Q: The target is a CoA-binding domain-containing protein: MRSAQQLLADANVIAVVGASREPYKPSHTVPLQMLRHGWRIIPVNPFVDEIFGVPTVPTLADLTEPVDLVTIFRPSRDAVEIVRQAAAIKAPAVWLQSGIASTEAKRIAEEAGMDYVQDRCMAVERAVAQLTKLP

The starting nanobody, numbered sequentially like the target, is: DVQLVESGGGLVQAGGSLRLSCAASGFTISSTAVYWGRQAPGKGREWVSGIYKDGGSTYYADSVKGRFTISRDNAKNTLYLQMNNLKPEDTALYYCARPDEDVWPSFYWGQGTQVTVSS

Predicted structure:
């Protein structure tokens, strides 16, 4: 099981489930900060066609490339199904953002062999570890 | 209650055209993204086309670009798919869908309308 900061150090491509076009929401500002520090961000949102200039996909099953990490900005009640979908696409890790936690989602992720993080802000972990993917 | 009811399917010869309709109730069709999907016998579901909230773009799968056109009539609260130059590989159950704002990553689905393209 990799730590949160080790996951970010290893990851280059992050799928963001529940990314938002609303500029003040964490589901917008956190992925945008990661994008600006050089991570490739794929927003997963069936309601809109692009976020921060990046085309969306409607579901995790619609991804056309492997991802290193799936992060979740949906309420805890949605986490189990999203983790099941992440396992179905063979994502190596899943990360539930601040305020999002599920004992069952954790069990499913671990049974699928995925690294699991919950209740932590990805942008904070990046900043604390001073990680970047920029040259 | 959200409901989506598809119609307009049928049997058509290759090269022909059909227009599918999806009557929406329980929500305003222009207020959200709506999609057409299809499922061929023995295969998984695939998205065919989508149209997004007001002023949004449209989406088409590569296999249907230039042949299919998605549209909606807000006054009738109805989604359409105009299918031209139909091919046997277009044979499938066609359904409309909208994302569920409350139960992610769920969709509201219609029951579908069968399209069969014969050679």
């Amino acid at each position: 099981m990799r730590s949160a900061q080790q996951l970010l150090a290893d990851a280059n491509v992050i799928a963001v489930v529940g990314a938002s076009r609303e500029p003040y929401k964490p589901s917008h500002t956190v992925p945008l900060q990661m994008l600006r520090h050089g991570w490739r961000i794929i927003p997963v949102n069936p309601f809109v066609d692009e976020i921060f200039g990046v085309p969306t996909v409607p579901t995790l099953a619609d991804l056309t490339e492997p991802v290193d990490l799936v992060t979740i900005f949906r309420p805890s009640r949605d986490a189990v199904e999203i983790v099941r979908q992440a396992a179905a696409i063979k994502a190596p890790a899943v990360w539930l953002q601040s305020g999002i936690a599920s004992t069952e989602a954790k069990r499913i992720a671990e049974e699928a062999g995925m690294d699991y993080v919950q209740d932590r802000c990805m942008a904070v972990e990046r900043a604390v570890a001073q990680l970047t993917k920029l040259p | 209650d959200v409901q989506l009811v598809e119609s307009g399917g049928g049997l058509v010869q290759a090269g022909g055209s059909l227009r599918l309709s999806c009557a929406a109730s329980g929500f305003t069709i222009s207020s959200t993204a709506v999609y057409w999907g299809r499922q061929a016998p023995g295969k998984g579901r695939e998205w065919v086309s989508g149209i997004y909230k007001d002023g949004g773009s449209t989406y088409y799968a590569d296999s249907v670009k230039g042949r299919f056109t998605i549209s909606r009539d807000n006054a009738k609260n109805t989604l359409y798919l105009q299918m031209n130059n139909l091919k046997p590989e277009d044979t499938a159950l066609y359904y409309c869908a909208r994302p569920d704002e409350d139960v992610w990553p769920s969709f509201y689905w219609g029951q579908g309308t069968q399209v069969t393209v014969s050679s």

A: All structures and binding effects here are computed predictions, not measurements.

Q: What does Ser57→Met in the binder's CDR2 do in the first trial?

A: Predicted affinity falls sharply. Ser57 hydrogen-bonds to the target's Asp49, and the variant cannot be placed reliably. Methionine is longer and has no hydroxyl, so this spot probably suits a small hydrogen-bond donor.

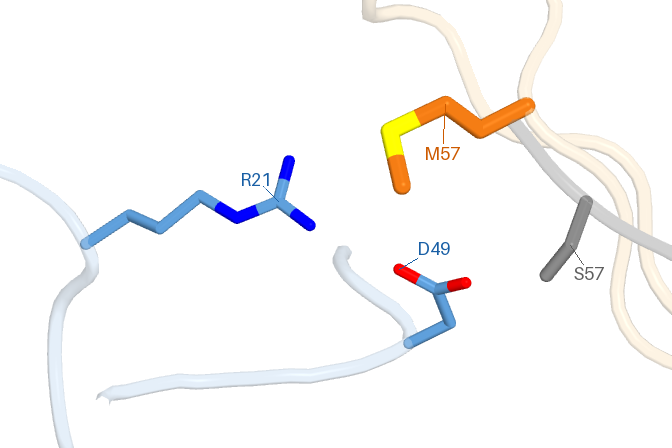
Ser57→Met near target Arg21 and Asp49, with the old side chain gray, the new one orange and target residues blue. Dashes in these pictures mark polar contacts in a single prediction; the discussion ignores those that don't recur across predictions.

Q: What about Pro99→Leu with Asp102→Ser, both in CDR3?

A: Predicted binding is greatly reduced. Pro99 rests against target Pro46 and Phe47, while Asp102 only grazes target Arg77. No convincing complex emerges; losing the proline's fit is a plausible cause, but the effects are not separated.

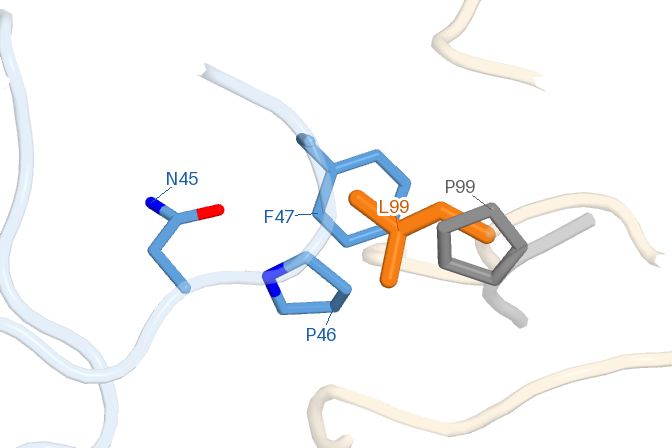
Pro99→Leu, overlaid on the earlier pose, near target Asn45, Pro46 and Phe47.

Q: And Pro105→Thr with Ser106→Pro, further along CDR3?

A: The pair is predicted to be very damaging. Pro105 lies against Glu81 and Gln85 on a target helix, and Ser106 has no lasting contact. Shifting the proline may distort the loop, though the variant's placement is uncertain.

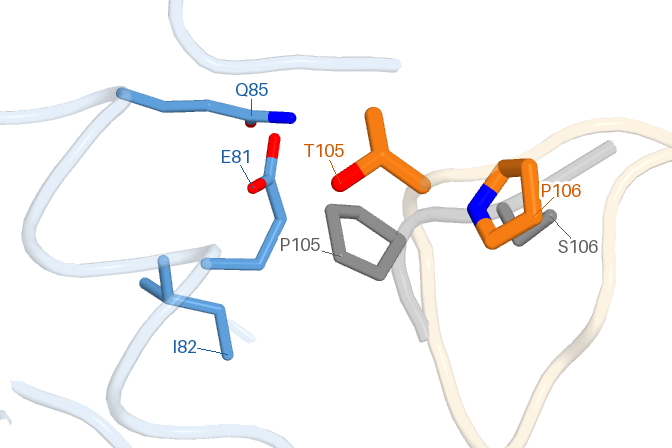
Pro105→Thr and Ser106→Pro, overlaid on the earlier pose, near target Glu81, Ile82 and Gln85.

Q: How do Tyr35→Leu in CDR1 and Tyr52→Ser in CDR2 fare?

A: They bring a large predicted loss. Tyr35 hydrogen-bonds to the backbone of target Pro46 and contacts both it and Pro58, while Tyr52 covers target Phe47, Val48 and Asp49. Removing both rings and that bond may explain why no dependable arrangement is found.

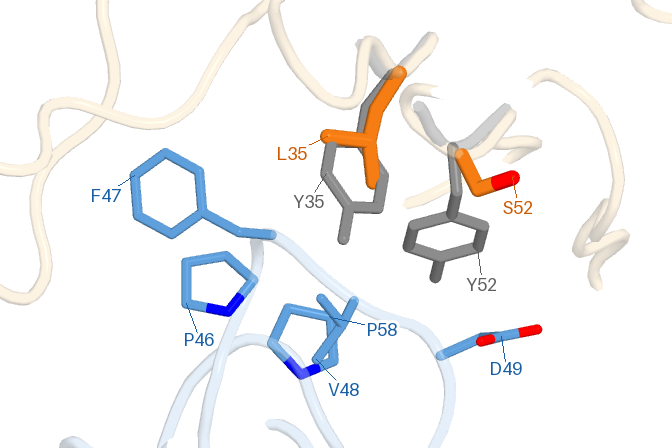
Tyr35→Leu and Tyr52→Ser, overlaid on the earlier pose, near target Pro46 to Asp49 and Pro58.

Q: What of Ala33→Tyr in CDR1 with Asp102→Tyr?

A: Predicted affinity drops steeply. Ala33 sits against target Phe47, where tyrosine may not fit. With position 102 also changed and no trustworthy pose, crowding is only an inference.

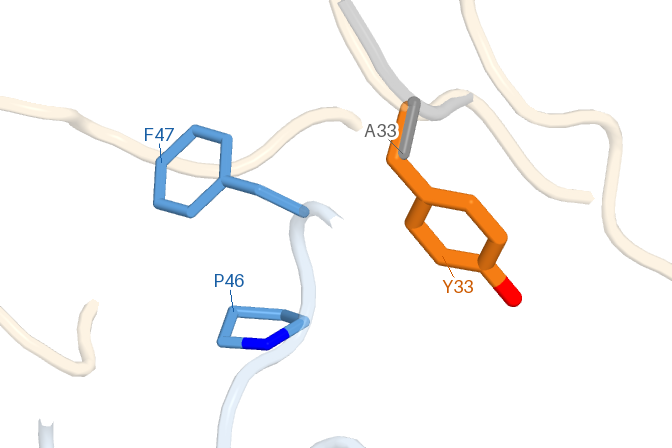
Ala33→Tyr, overlaid on the earlier pose, near target Pro46 and Phe47.

Q: And Thr32→Arg in CDR1 with Asp102→Trp?

A: This is predicted to impair binding severely. The original residues merely brush target Phe47 and Arg77, respectively, and the variant has no clear placement, so the contacts do not explain the loss.

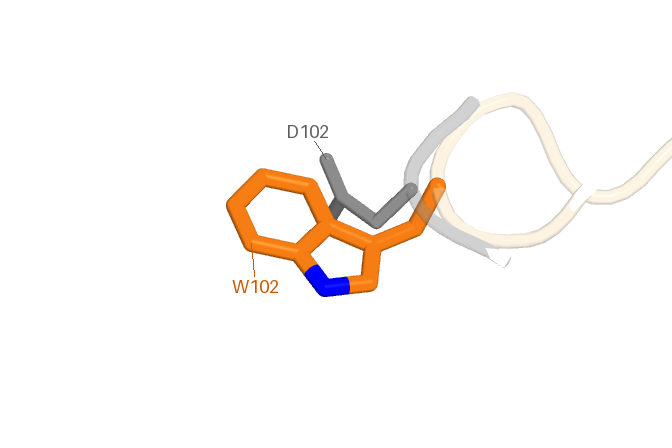
Asp102→Trp, with no target residue close enough to draw.

Q: What does Pro105→Gly do alone?

A: Predicted affinity rises, and this becomes the working design. Proline presses against target Glu81 and Gln85, whereas glycine only skims target Thr59 and Gln85. Lighter contact does not itself explain a gain; perhaps a freer backbone lets the neighboring binder residue, Trp104, settle better.

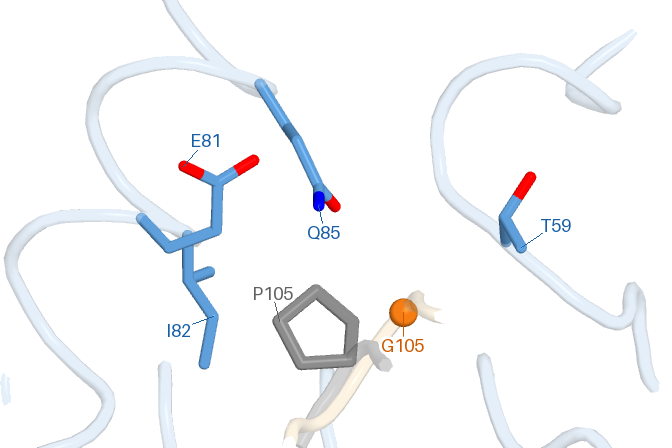
Pro105→Gly near target Thr59, Glu81, Ile82 and Gln85.

Q: What follows from Asp54→Thr in CDR2 with Gly105→Pro?

A: A large predicted loss follows, so Gly105 stays. Asp54 forms a salt bridge with target Arg21, despite lying near the like-charged target Asp49; threonine keeps no steady contact. The restored proline meets target Glu81 and Ile82, and binder Trp104 gains contact with target Val44. Losing the bridge and the glycine may both matter.

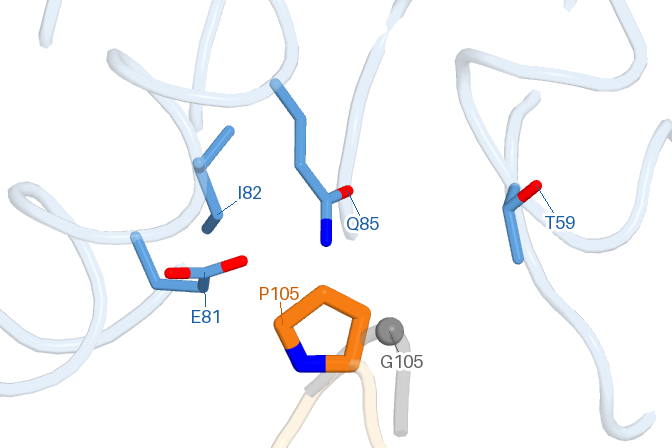
Gly105→Pro near target Thr59, Glu81, Ile82 and Gln85.

Q: How about Ala33→Pro with Asp54→Ser?

A: Predicted binding is much reduced. Proline keeps alanine's contact with target Phe47, but serine loses the salt bridge to target Arg21. That again suggests the charge is useful, although proline could also strain CDR1.

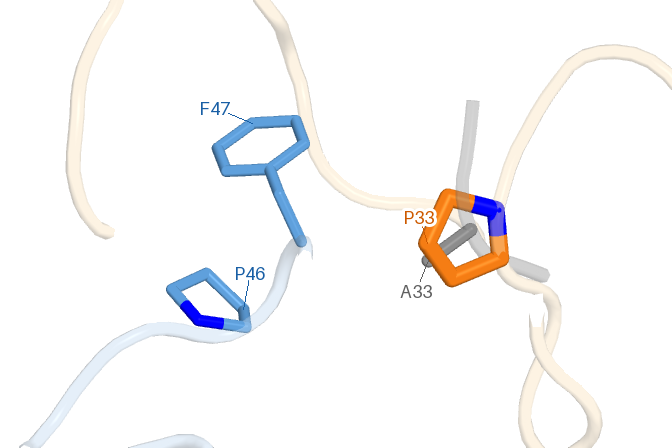
Ala33→Pro near target Pro46 and Phe47.

Q: And Pro99→Met with Trp104→Asp in CDR3?

A: Together they are predicted to be highly damaging. Trp104 nestles among target Val17, Gly18, Asn45, Pro46, Phe47, Arg74 and Ile82. A small, charged aspartate seems ill suited to this partly nonpolar site, but Pro99 is lost too, and no reliable complex results.

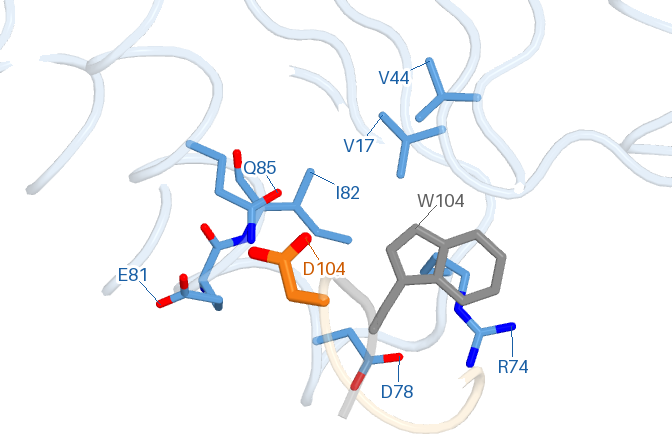
Trp104→Asp, overlaid on the earlier pose, near target residues including Val17, Arg74 and Ile82.

Q: What about Pro99→Asp by itself?

A: Predicted affinity falls far below that of the working design. The variant has no settled pose. Proline's compact, nonpolar ring probably suits target Pro46 and Phe47 while shaping CDR3, which also fits the leucine and methionine trials.

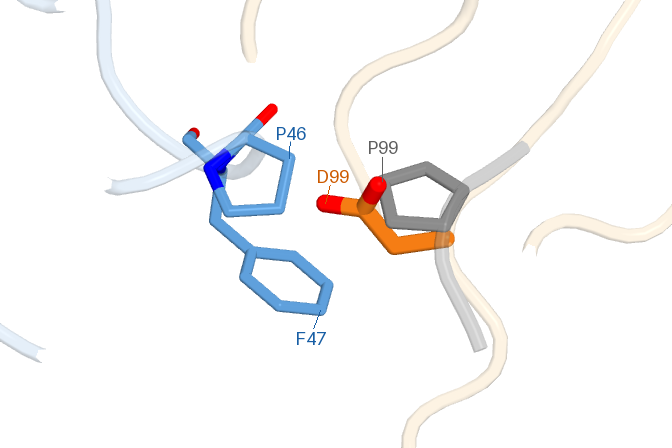
Pro99→Asp, overlaid on the earlier pose, near target Pro46 and Phe47.

Q: How do Tyr52→Phe and Asp102→Asn fare?

A: Predicted binding is improved, and both join the working design. Phe52 still covers target Phe47, Val48 and Asp49, so the hydroxyl appears dispensable. Position 102 lightly touches target Asp78 before and after, and neutral asparagine may ease repulsion there. Neither substitution can be credited alone.

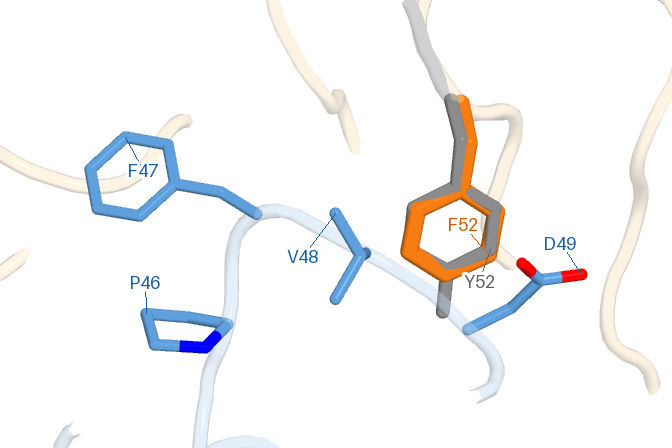
Tyr52→Phe near target Pro46, Phe47, Val48 and Asp49.

Q: What happens with Phe52→Arg and Trp104→Phe?

A: The predicted loss is large. Arginine puts a flexible, charged chain where a ring meets target Phe47 and Val48, and phenylalanine may underfill the tryptophan's site. The new contacts are uncertain, and either change could be responsible.

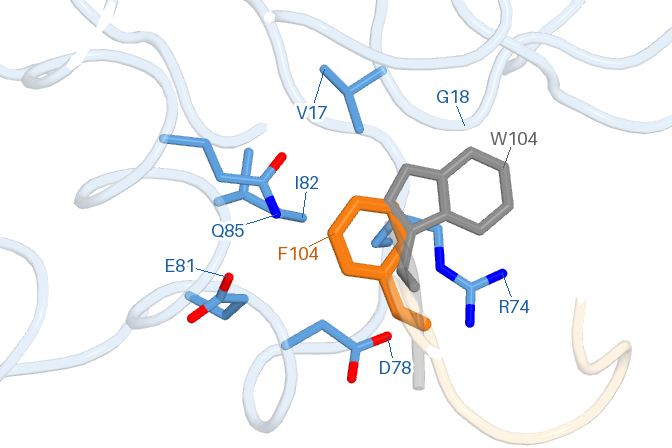
Trp104→Phe near target residues including Val17, Gly18, Arg74 and Ile82.

Q: And Tyr35→Ile with Trp104→Pro?

A: They are predicted to impair binding heavily. Isoleucine cannot supply tyrosine's hydrogen bond to target Pro46, and proline lacks tryptophan's broad surface. Both may contribute to the absence of a credible pose.

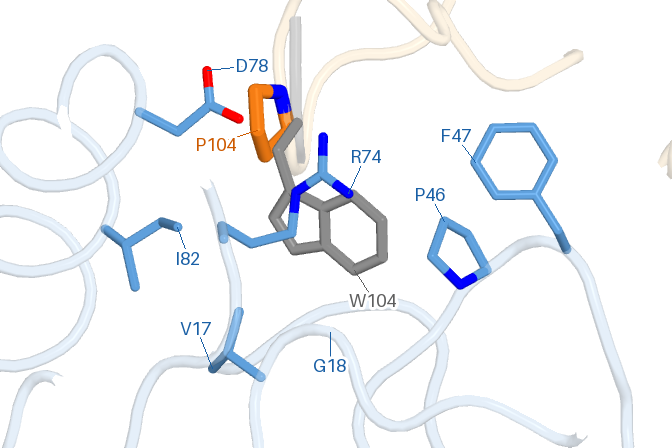
Trp104→Pro, overlaid on the earlier pose, near target residues including Val17, Pro46 and Ile82.

Q: What if Tyr35→Ile is paired with Pro99→Met?

A: Predicted affinity again falls sharply. Both original residues engage target Pro46, and the variant cannot be positioned with confidence. Keeping the binder's Trp104 is apparently not enough.

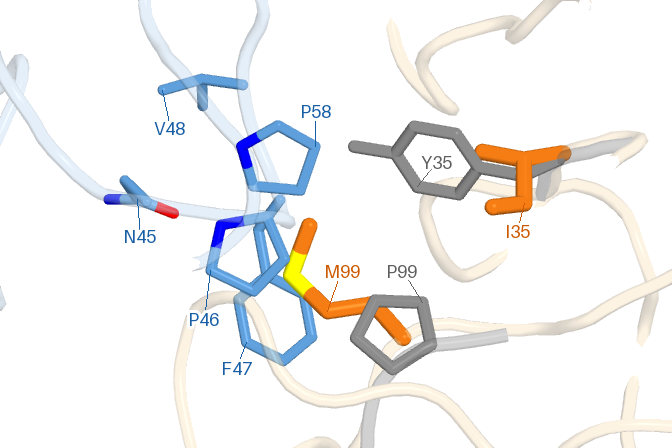
Tyr35→Ile and Pro99→Met, overlaid on the earlier pose, near target Asn45 to Val48 and Pro58.

Q: What of Trp104→Glu with Gly105→Glu?

A: Predicted binding is strongly reduced. The pair removes the large ring and the flexible glycine, and adds negative charges that target Asp78 and Glu81 might repel. No firm pose is available to support that reading.

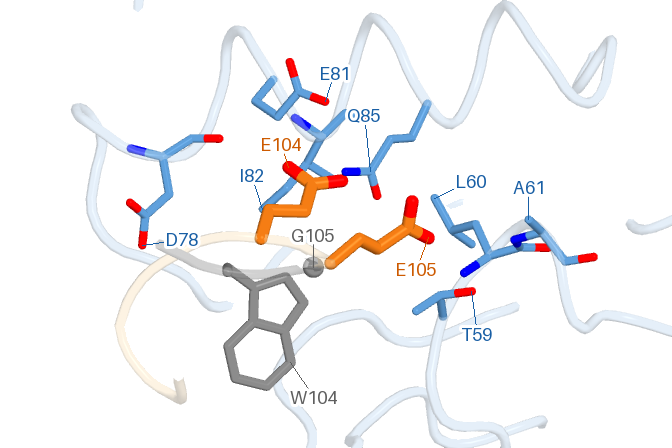
Trp104→Glu and Gly105→Glu, overlaid on the earlier pose, near target residues including Thr59, Asp78 and Glu81.

Q: And Ala33→Ile with Trp104→Asp?

A: This trial gives another large predicted loss. Isoleucine may crowd target Phe47, while aspartate is unlikely to replace tryptophan's extensive packing. The complex is poorly defined, and the two effects cannot be separated.

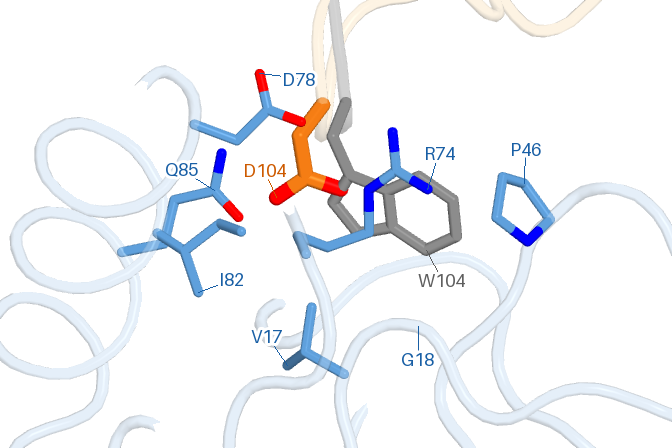
Trp104→Asp, overlaid on the earlier pose, near target residues including Gly18, Pro46 and Arg74.

Q: What about Glu101→Phe with Ser106→Lys in CDR3?

A: The pair is predicted to be advantageous and enters the working design. Phe101 lies against target Phe47 as glutamate does, but is plausibly a better partner for an aromatic ring. Lys106 forms a salt bridge with target Glu81, where serine has no lasting contact. Either or both could supply the gain.

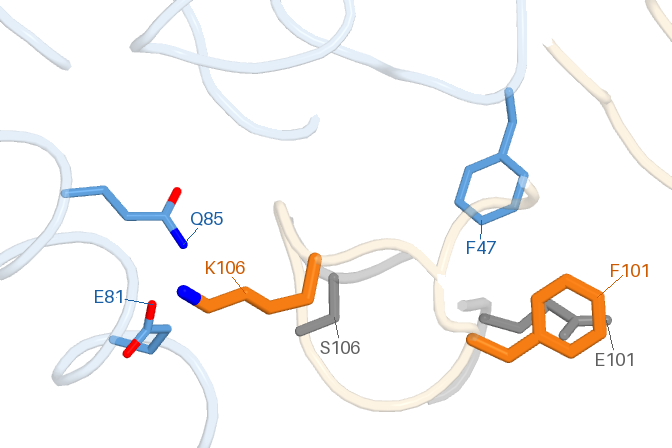
Glu101→Phe and Ser106→Lys near target Phe47, Glu81 and Gln85.

Q: Which design is best overall?

A: It carries Tyr52→Phe, Glu101→Phe, Asp102→Asn, Pro105→Gly and Ser106→Lys. Its predicted binding is greatly improved over the start, and its interface is modelled with confidence. Its sequence is: DVQLVESGGGLVQAGGSLRLSCAASGFTISSTAVYWGRQAPGKGREWVSGIFKDGGSTYYADSVKGRFTISRDNAKNTLYLQMNNLKPEDTALYYCARPDFNVWGKFYWGQGTQVTVSS

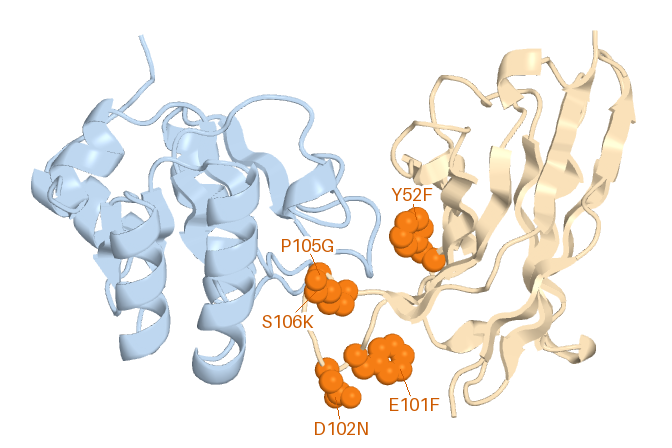
The final complex, with the target pale blue, the binder pale orange and side chains that differ from the start as orange spheres.

Q: What does this target want from a binder?

A: The predictions favor nonpolar and aromatic packing around the target loop bearing Pro46 and Phe47. The binder supplies a small Ala33, a compact Pro99 and rings at Tyr35, Phe52, Phe101 and Phe107. Its large Trp104 reaches from that loop to target Val17, Arg74 and Ile82, and its backbone hydrogen-bonds to target Gln85.

Around this core, the models favor matched polar partners: hydrogen bonds from binder Tyr35 to the target's Pro46 backbone, Ser57 to target Asp49 and framework Trp47 to target Asp62, plus a positive Lys106 facing target Glu81. On the binder, glycine is preferred over proline at 105, a neutral residue is accommodated at 102, and Asp54 seems worth keeping.

The predictions argue against methionine at binder position 57 and aspartate at 99. They also disfavor replacing Trp104 or Tyr35, enlarging Ala33 or losing the ring at 52, though that evidence comes only from paired substitutions.